Nanobody designs against a SPOR domain-containing protein

An isoleucine, heading a short hydrophobic stretch of loop, marks the site examined on this SPOR domain-containing protein from Desulfovibrionales. The binder was a 124-residue nanobody (VHH). All structures and binding outcomes here were computed, and none was measured.

Target sequence: MHEKEAAGPGWWVLAQGGVLDESDFTAREAAREALLERVRRAGILVGENVWVWDLSGRAQLVLTTLPTLERARKLAQRLREKGLAIVVRREMPEGPTRR

Starting binder sequence: EVQLVESGGGLVQPGGSLRLSCAASGRIYSFGAMGWYRQAPGKGRELVAGITLLLEETGYADSVKGRFTISRDNAKNTLYLQMNSLRPEDTAVYYCAFAPRLFDSGSPENYDYWGQGTLVTVSS

Structure prediction before any mutation:
Amino acid sequence: MHEKEAAGPGWWVLAQGGVLDESDFTAREAAREALLERVRRAGILVGENVWVWDLSGRAQLVLTTLPTLERARKLAQRLREKGLAIVVRREMPEGPTRR
Amino acid sequence: EVQLVESGGGLVQPGGSLRLSCAASGRIYSFGAMGWYRQAPGKGRELVAGITLLLEETGYADSVKGRFTISRDNAKNTLYLQMNSLRPEDTAVYYCAFAPRLFDSGSPENYDYWGQGTLVTVSS
């Protein structure tokens, strides 16, 4: 029997792509599109494109959010086996979106 | 849009076996879950078995554990419920359900898409 986890932020499973060039909107869009294509080629269908832009400076697509780190790490391993670069991190309060 | 079509219901004797199928079509999101629910006459809809789509983690109601097996054919987008050692109390309409996001599979409000159901009658 698995009880629901206590209330709190979840764990993002992020697909990570190329660097987002701060000076070039077109280049940033291309990096995000390239990541979307890689996700599609891995056979992964997500419902909505939710982007995270943090100190990594890279395109990062939220694939899903899971309630525990253990589940997020297990999913991340399966996704890495499909050829995706994956970062697992705690869901954080969203700051202003940089674009 | 997701469409679910159940099949395989029927009349079977106690102790018998039956295999239900659910053909899923449409945008089957990779991080979702599918499940089988049932509703006996005059009772609420209850979880029978669930499976997450990418990790294929399964869960079962205590009343069916060891007798029923949920499985999925990824190539055909088809969900199965193998029901063995059937009892009269298993008599119900069985529904296939799909949740686009992964949540606790024990709660029916997490499932957004439902099939029309297939009747299973266990009687001598």
């Amino acid at each position: 029997m698995h009880e629901k986890e206590a209330a709190g932020p979840g764990w993002w499973v992020l697909a990570q792509g190329g660097v987002l060039d701060e000076s070039d909107f077109t280049a940033r869009e291309a990096a995000r599109e390239a990541l979307l294509e890689r996700v599609r080629r891995a056979g992964i269908l997500v419902g909505e494109n939710v982007w995270v832009w943090d100190l990594s400076g890279r395109a990062q697509l939220v694939l899903t959010t899971l309630p525990t780190l253990e589940r997020a790490r297990k999913l991340a391993q399966r996704l890495r086996e499909k050829g995706l670069a994956i970062v697992v991190r705690r869901e954080m309060p969203e700051g202003p979106t940089r674009r | 849009e997701v469409q679910l079509v159940e099949s395989g219901g029927g009349l079977v004797q106690p102790g018998g076996s039956l295999r239900l199928s659910c053909a899923a079509s449409g945008r089957i999101y990779s991080f979702g879950a599918m499940g089988w629910y049932r509703q006996a006459p005059g009772k609420g809809r209850e979880l029978v078995a669930g499976i997450t789509l990418l990790l294929e983690e399964t869960g079962y109601a205590d009343s069916v554990k060891g007798r029923f097996t949920i499985s999925r054919d990824n190539a055909k987008n088809t969900l199965y419920l193998q029901m063995n050692s059937l009892r009269p109390e298993d008599t119900a309409v069985y529904y296939c359900a799909f949740a686009p996001r992964l949540f606790d599979s024990g709660s029916p409000e997490n499932y957004d898409y439902w099939g029309q159901g297939t009747l299973v009658t266990v009687s001598s």

Numbering is sequential along each chain, without an antibody scheme. Every change was made to the binder and judged against the incumbent, the best design at that point.

1. L54F changed CDR2, where Leu54 had no assignable contacts because the starting binder could not be placed reliably. The binder bearing L54F was predicted to far outperform the start and became the incumbent. Phe54 packed against target Ile44, Leu75, Leu79 and Lys82. Its broad ring probably covered this hydrophobic patch between loop and helix better than leucine could.

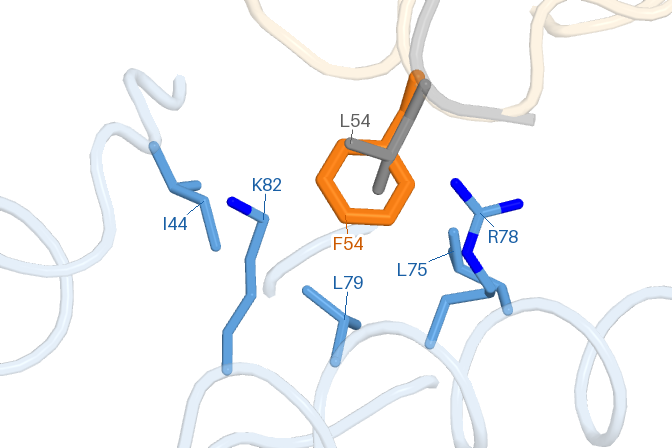
L54F, with the old side chain in gray, the new in orange, and target Ile44, Leu75, Arg78, Leu79 and Lys82 in blue. Throughout, dashed lines are the polar contacts of just the one model drawn; the text goes by what most predictions agree on, which may be fewer bonds.

2. S30R replaced a CDR1 serine that lay against target Ile44 and hydrogen-bonded to the Leu45 backbone, partly through its own backbone. Of the two, the incumbent was by far the better predicted binder. The variant had no dependable pose, perhaps because a long, charged side chain could not fit where the backbones met.

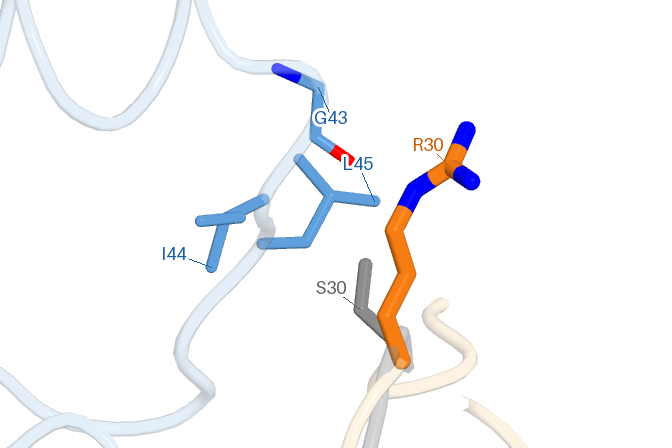
S30R beside target Gly43, Ile44 and Leu45.

3. F54M and L55Y altered adjacent CDR2 residues. Phe54 had covered the hydrophobic patch, and Leu55 had contacted target Lys74, Leu75 and Arg78. The pair was evaluated for its effect on binding, and the prediction was strongly unfavorable. No convincing complex emerged. Losing the ring at 54, adding bulk at 55, or both could have been responsible.

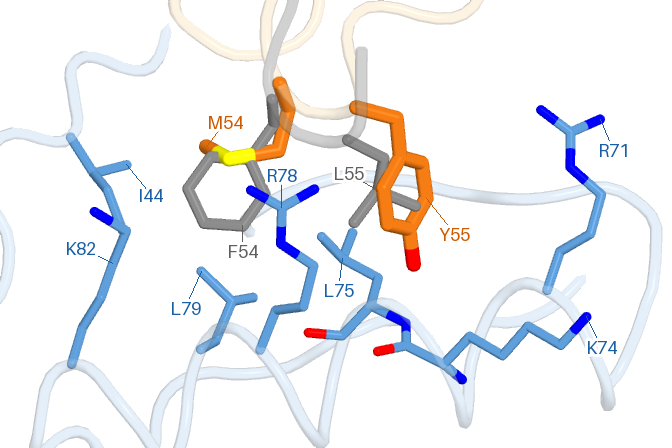
F54M and L55Y near target Ile44, Lys74, Leu75, Arg78, Leu79 and Lys82.

4. L55M replaced the same leucine, while S107R replaced a CDR3 serine with no persistent target contact. Predicted binding was better than that of the incumbent, and both changes were retained. Met55 contacted target Leu75 and Arg78, Arg107 found no steady partner, and binder Glu57 lost its salt bridge to target Lys74. Flexible methionine may have suited the helix surface, but neither change could be credited alone.

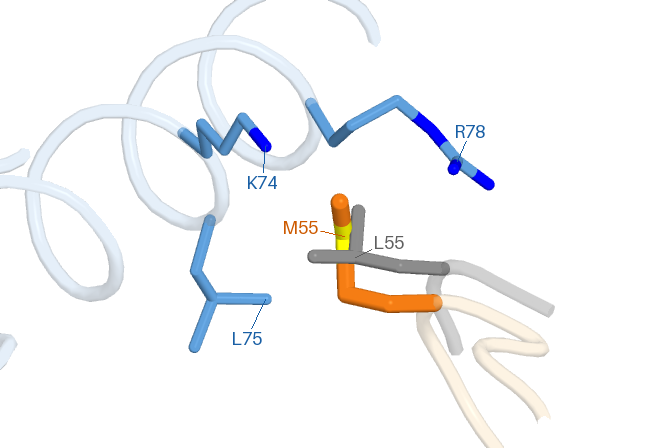
L55M with target Lys74, Leu75 and Arg78.

5. S30Y put an aromatic ring in place of the serine at target Ile44 and Leu45. The resulting binder was a much weaker predicted hit than the incumbent. It could not be positioned with confidence, which suggested, as with arginine, that there was little room here.

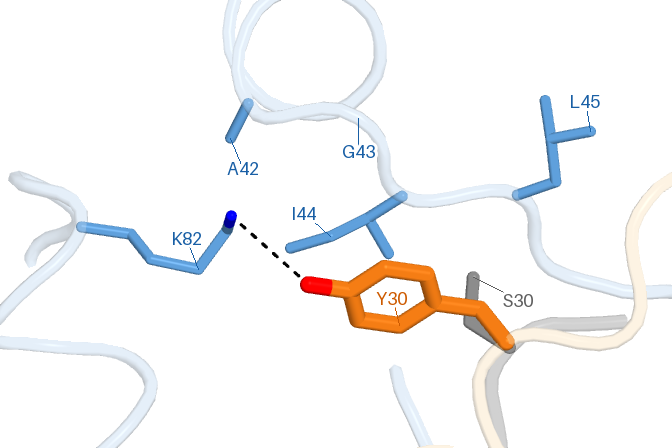
S30Y among target Ala42, Gly43, Ile44, Leu45 and Lys82.

6. F31W enlarged a CDR1 phenylalanine nestled among target Ile44, Val46, Leu63, Thr64, Leu75 and Leu79. The binder bearing F31W fell far short of the incumbent in predicted binding. Trp31 kept those neighbors and added a hydrogen bond to the Leu63 backbone, but the pose shifted and binder Phe103 lost target Thr65. Despite new contacts elsewhere, the larger ring probably seated the binder less well.

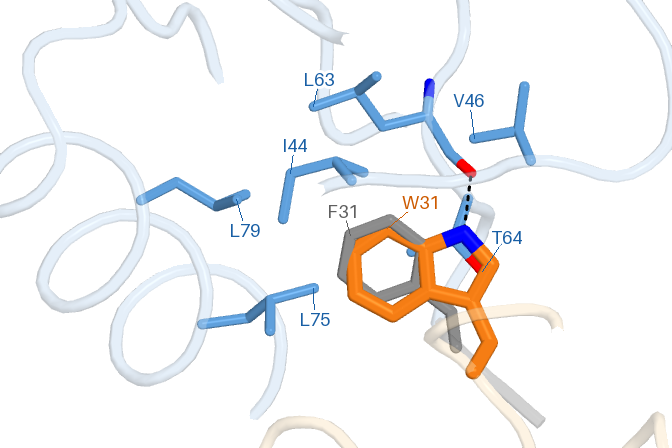
F31W surrounded by target Ile44, Val46, Leu63, Thr64, Leu75 and Leu79.

7. I28S replaced a CDR1 isoleucine that only grazed target Leu45. Between incumbent and variant, the prediction heavily favored the incumbent. Ser28 also grazed Leu45, but the pose moved: binder Arg27 and Tyr29 lost their packing on Leu45, while Arg27 reached target Gly47 and Ser30 settled against Leu45. Ile28 may therefore have helped shape CDR1.

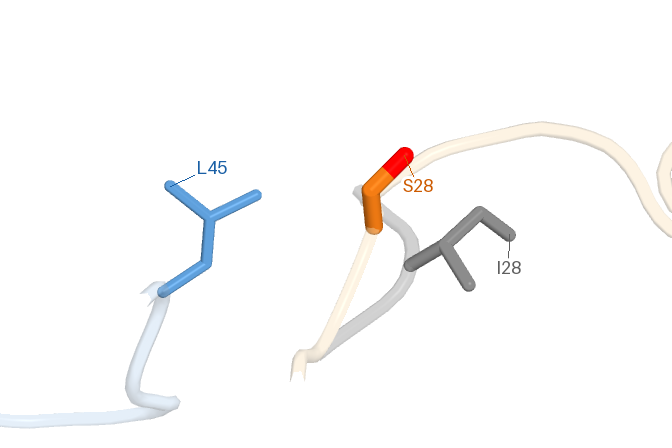
I28S next to target Leu45.

8. F54W enlarged the ring that now rested on target Leu75, Arg78, Leu79 and Lys82. Its computed effect on binding was unfavorable. Trp54 contacted Ile44 instead of Arg78 and kept the other partners. The patch apparently accepted a larger aromatic but matched phenylalanine better.

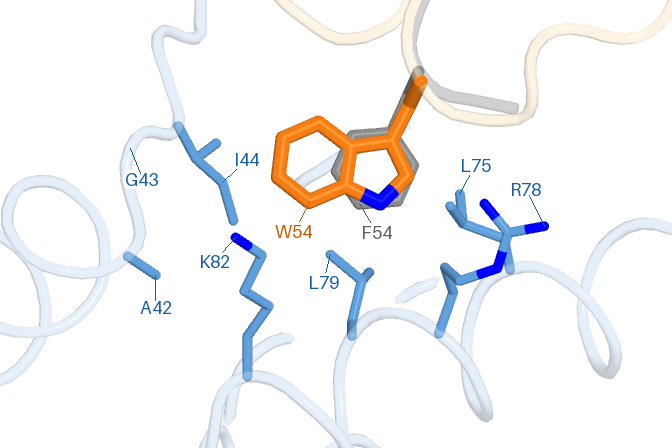
F54W with target Ile44, Leu75, Arg78, Leu79 and Lys82.

9. F54S removed that ring from the target helix, and R107K exchanged one positive residue for another at a position without steady contacts. Modelled binding was far worse than that of the incumbent, and no reliable pose remained. Loss of hydrophobic cover at 54 was the likelier cause, although the changes were not separated.

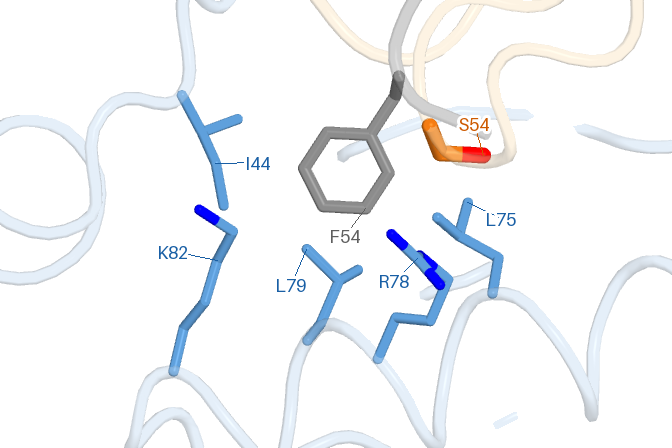
F54S near target Ile44, Leu75, Arg78, Leu79 and Lys82.

10. I51D introduced a charge at a CDR2 isoleucine that brushed target His2. This design was a weaker predicted hit than the incumbent. Asp51 made no lasting target contact, and binder Met55 traded its packing on target Arg78 for a backbone hydrogen bond there and contact with Leu66. This position usually faces a nanobody's core, so the charge may have unsettled CDR2.

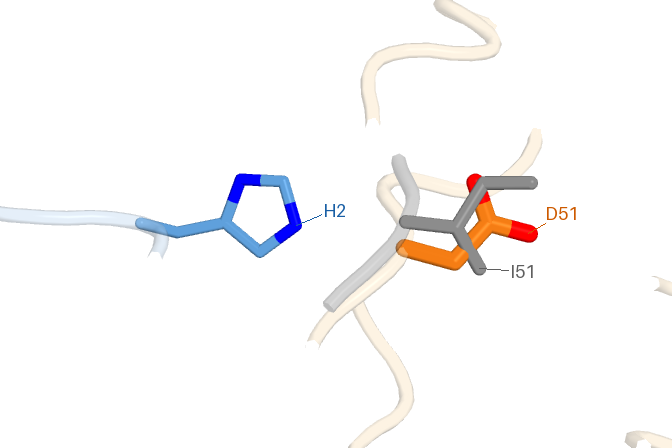
I51D and target His2.

11. S30G removed the side chain from the serine adjoining target Ile44 and Leu45. The binder bearing S30G was predicted to underperform the incumbent by a wide margin and had no trustworthy pose. Smallness alone was evidently not enough, perhaps because glycine offered no side-chain contact and loosened the loop.

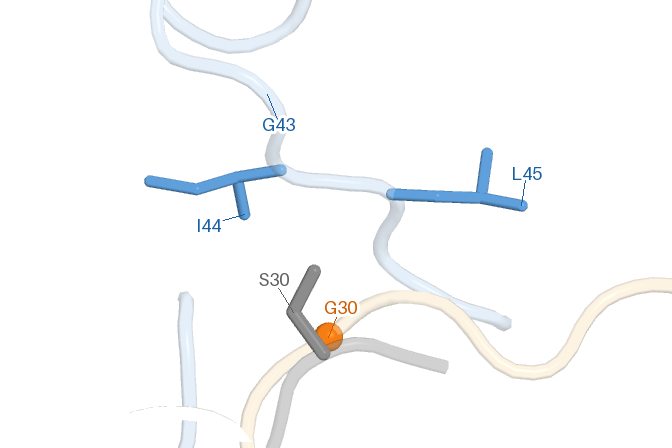
S30G beside target Gly43, Ile44 and Leu45.

12. T52R in CDR2 and D104Y in CDR3 replaced residues that had no stable target contacts. Of the two designs, the incumbent was the better predicted binder. Arg52 contacted target Met1 and formed a salt bridge with Glu3, but also approached Arg71, while Tyr104 found no steady partner. Repulsion between the arginines may have outweighed the gains, though a cost from D104Y could not be excluded.

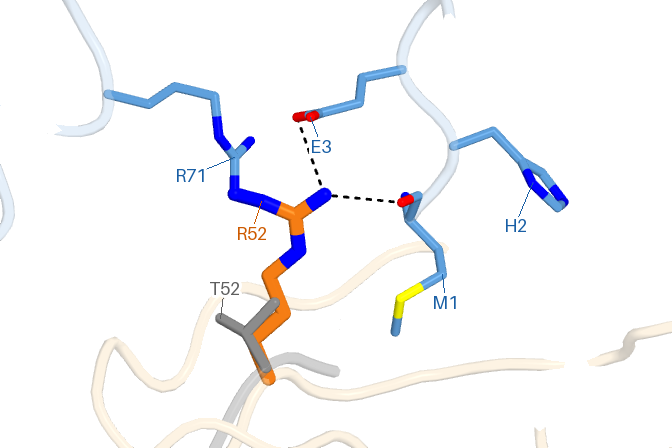
T52R with target Met1, His2, Glu3 and Arg71.

13. F31L shrank the phenylalanine in the pocket between the target's loop, strand and helix, and D104E lengthened an aspartate without steady contacts. The predicted effect was strongly unfavorable. Leu31 kept target Ile44, Leu63 and Thr64 but lost Val46, Leu75 and Leu79, while Glu104 reached Pro67. The pose shifted, and binder Phe103 left target Thr65. An underfilled pocket was a plausible cause, though F31L was not tested alone.

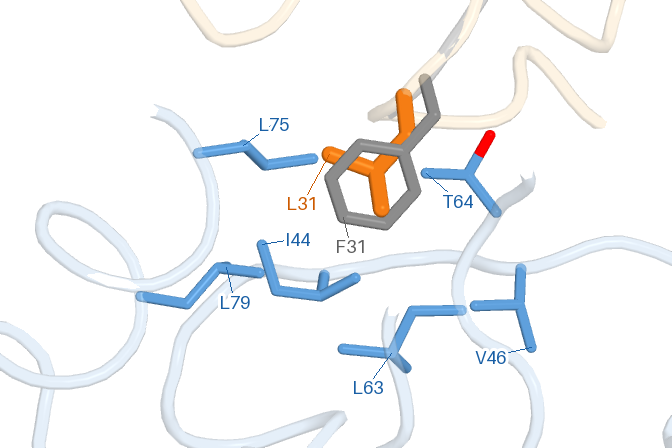
F31L among target Ile44, Val46, Leu63, Thr64, Leu75 and Leu79.

14. F31K replaced the same pocket residue, and I51T replaced the isoleucine that skimmed target His2. Computed binding was much worse than that of the incumbent, with no credible placement. Burying a charge among hydrophobic side chains was probably costly, but I51T may also have contributed.

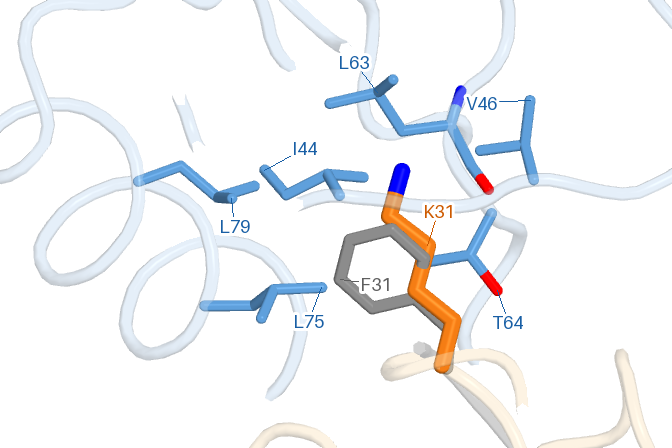
F31K, laid onto the earlier design's pose, with target Ile44, Val46, Leu63, Thr64, Leu75 and Leu79.

15. E57Y replaced a CDR2 glutamate in marginal contact with target Arg71. The variant was a weaker predicted hit than the incumbent. Tyr57 only brushed target Lys74. The contacts explained little, although a negative charge may have suited this basic stretch of helix.

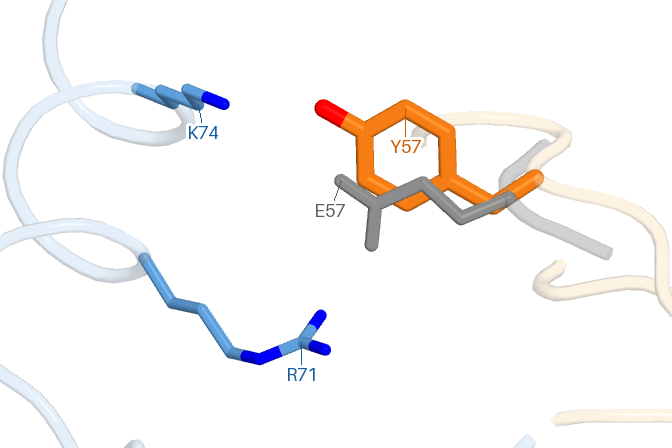
E57Y near target Arg71 and Lys74.

16. S30T added a methyl group to the serine that lay against target Ile44 and bonded to the Leu45 backbone. The binder bearing S30T was predicted to outperform the incumbent and replaced it. Thr30 preserved both the packing and the hydrogen bonds. Its branched side chain may have steadied the loop or fitted Ile44 more snugly while keeping the hydroxyl.

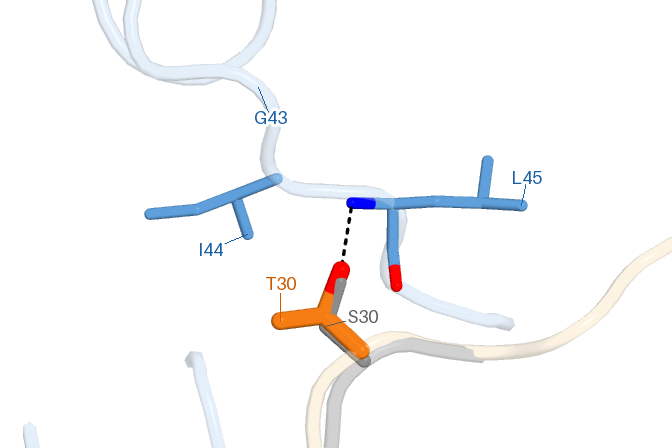
S30T beside target Gly43, Ile44 and Leu45.

The best design overall carried S30T, L54F, L55M and S107R. It was predicted to bind far better than the start, with moderate confidence in the modelled interface.

Final binder sequence: EVQLVESGGGLVQPGGSLRLSCAASGRIYTFGAMGWYRQAPGKGRELVAGITLFMEETGYADSVKGRFTISRDNAKNTLYLQMNSLRPEDTAVYYCAFAPRLFDSGRPENYDYWGQGTLVTVSS

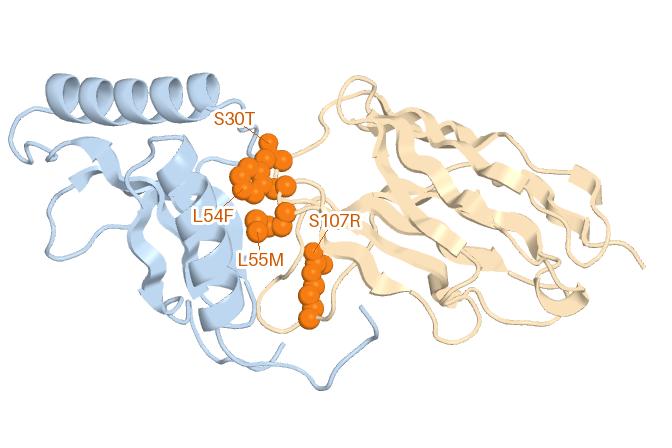
The final complex, with the target in pale blue, the binder in pale orange and the side chains that differ from the start as orange spheres.

For this target, the predictions favored a hydrophobic interface built around two binder phenylalanines. Phe31 filled the pocket lined by target Ile44, Val46, Leu63, Thr64, Leu75 and Leu79, and Phe54 covered target Leu75, Arg78, Leu79 and Lys82. Binder position 30 called for a small hydroxyl-bearing residue, preferably threonine, to hydrogen-bond with the target's Leu45 backbone. Around this core, binder Arg27 and Tyr29 lay on target Leu45, Met55 on the helix, and Leu102 and Phe103 on Leu66, while binder Glu57 formed a salt bridge with target Arg71.

The predictions argued against tryptophan at 31 or 54, against bulky residues or glycine at 30, and against losing the acid at 57. Smaller or charged replacements for the phenylalanines also fared poorly, although most came paired with another change. Polar replacements for Ile28 and Ile51 were disfavored even though those residues scarcely met the target.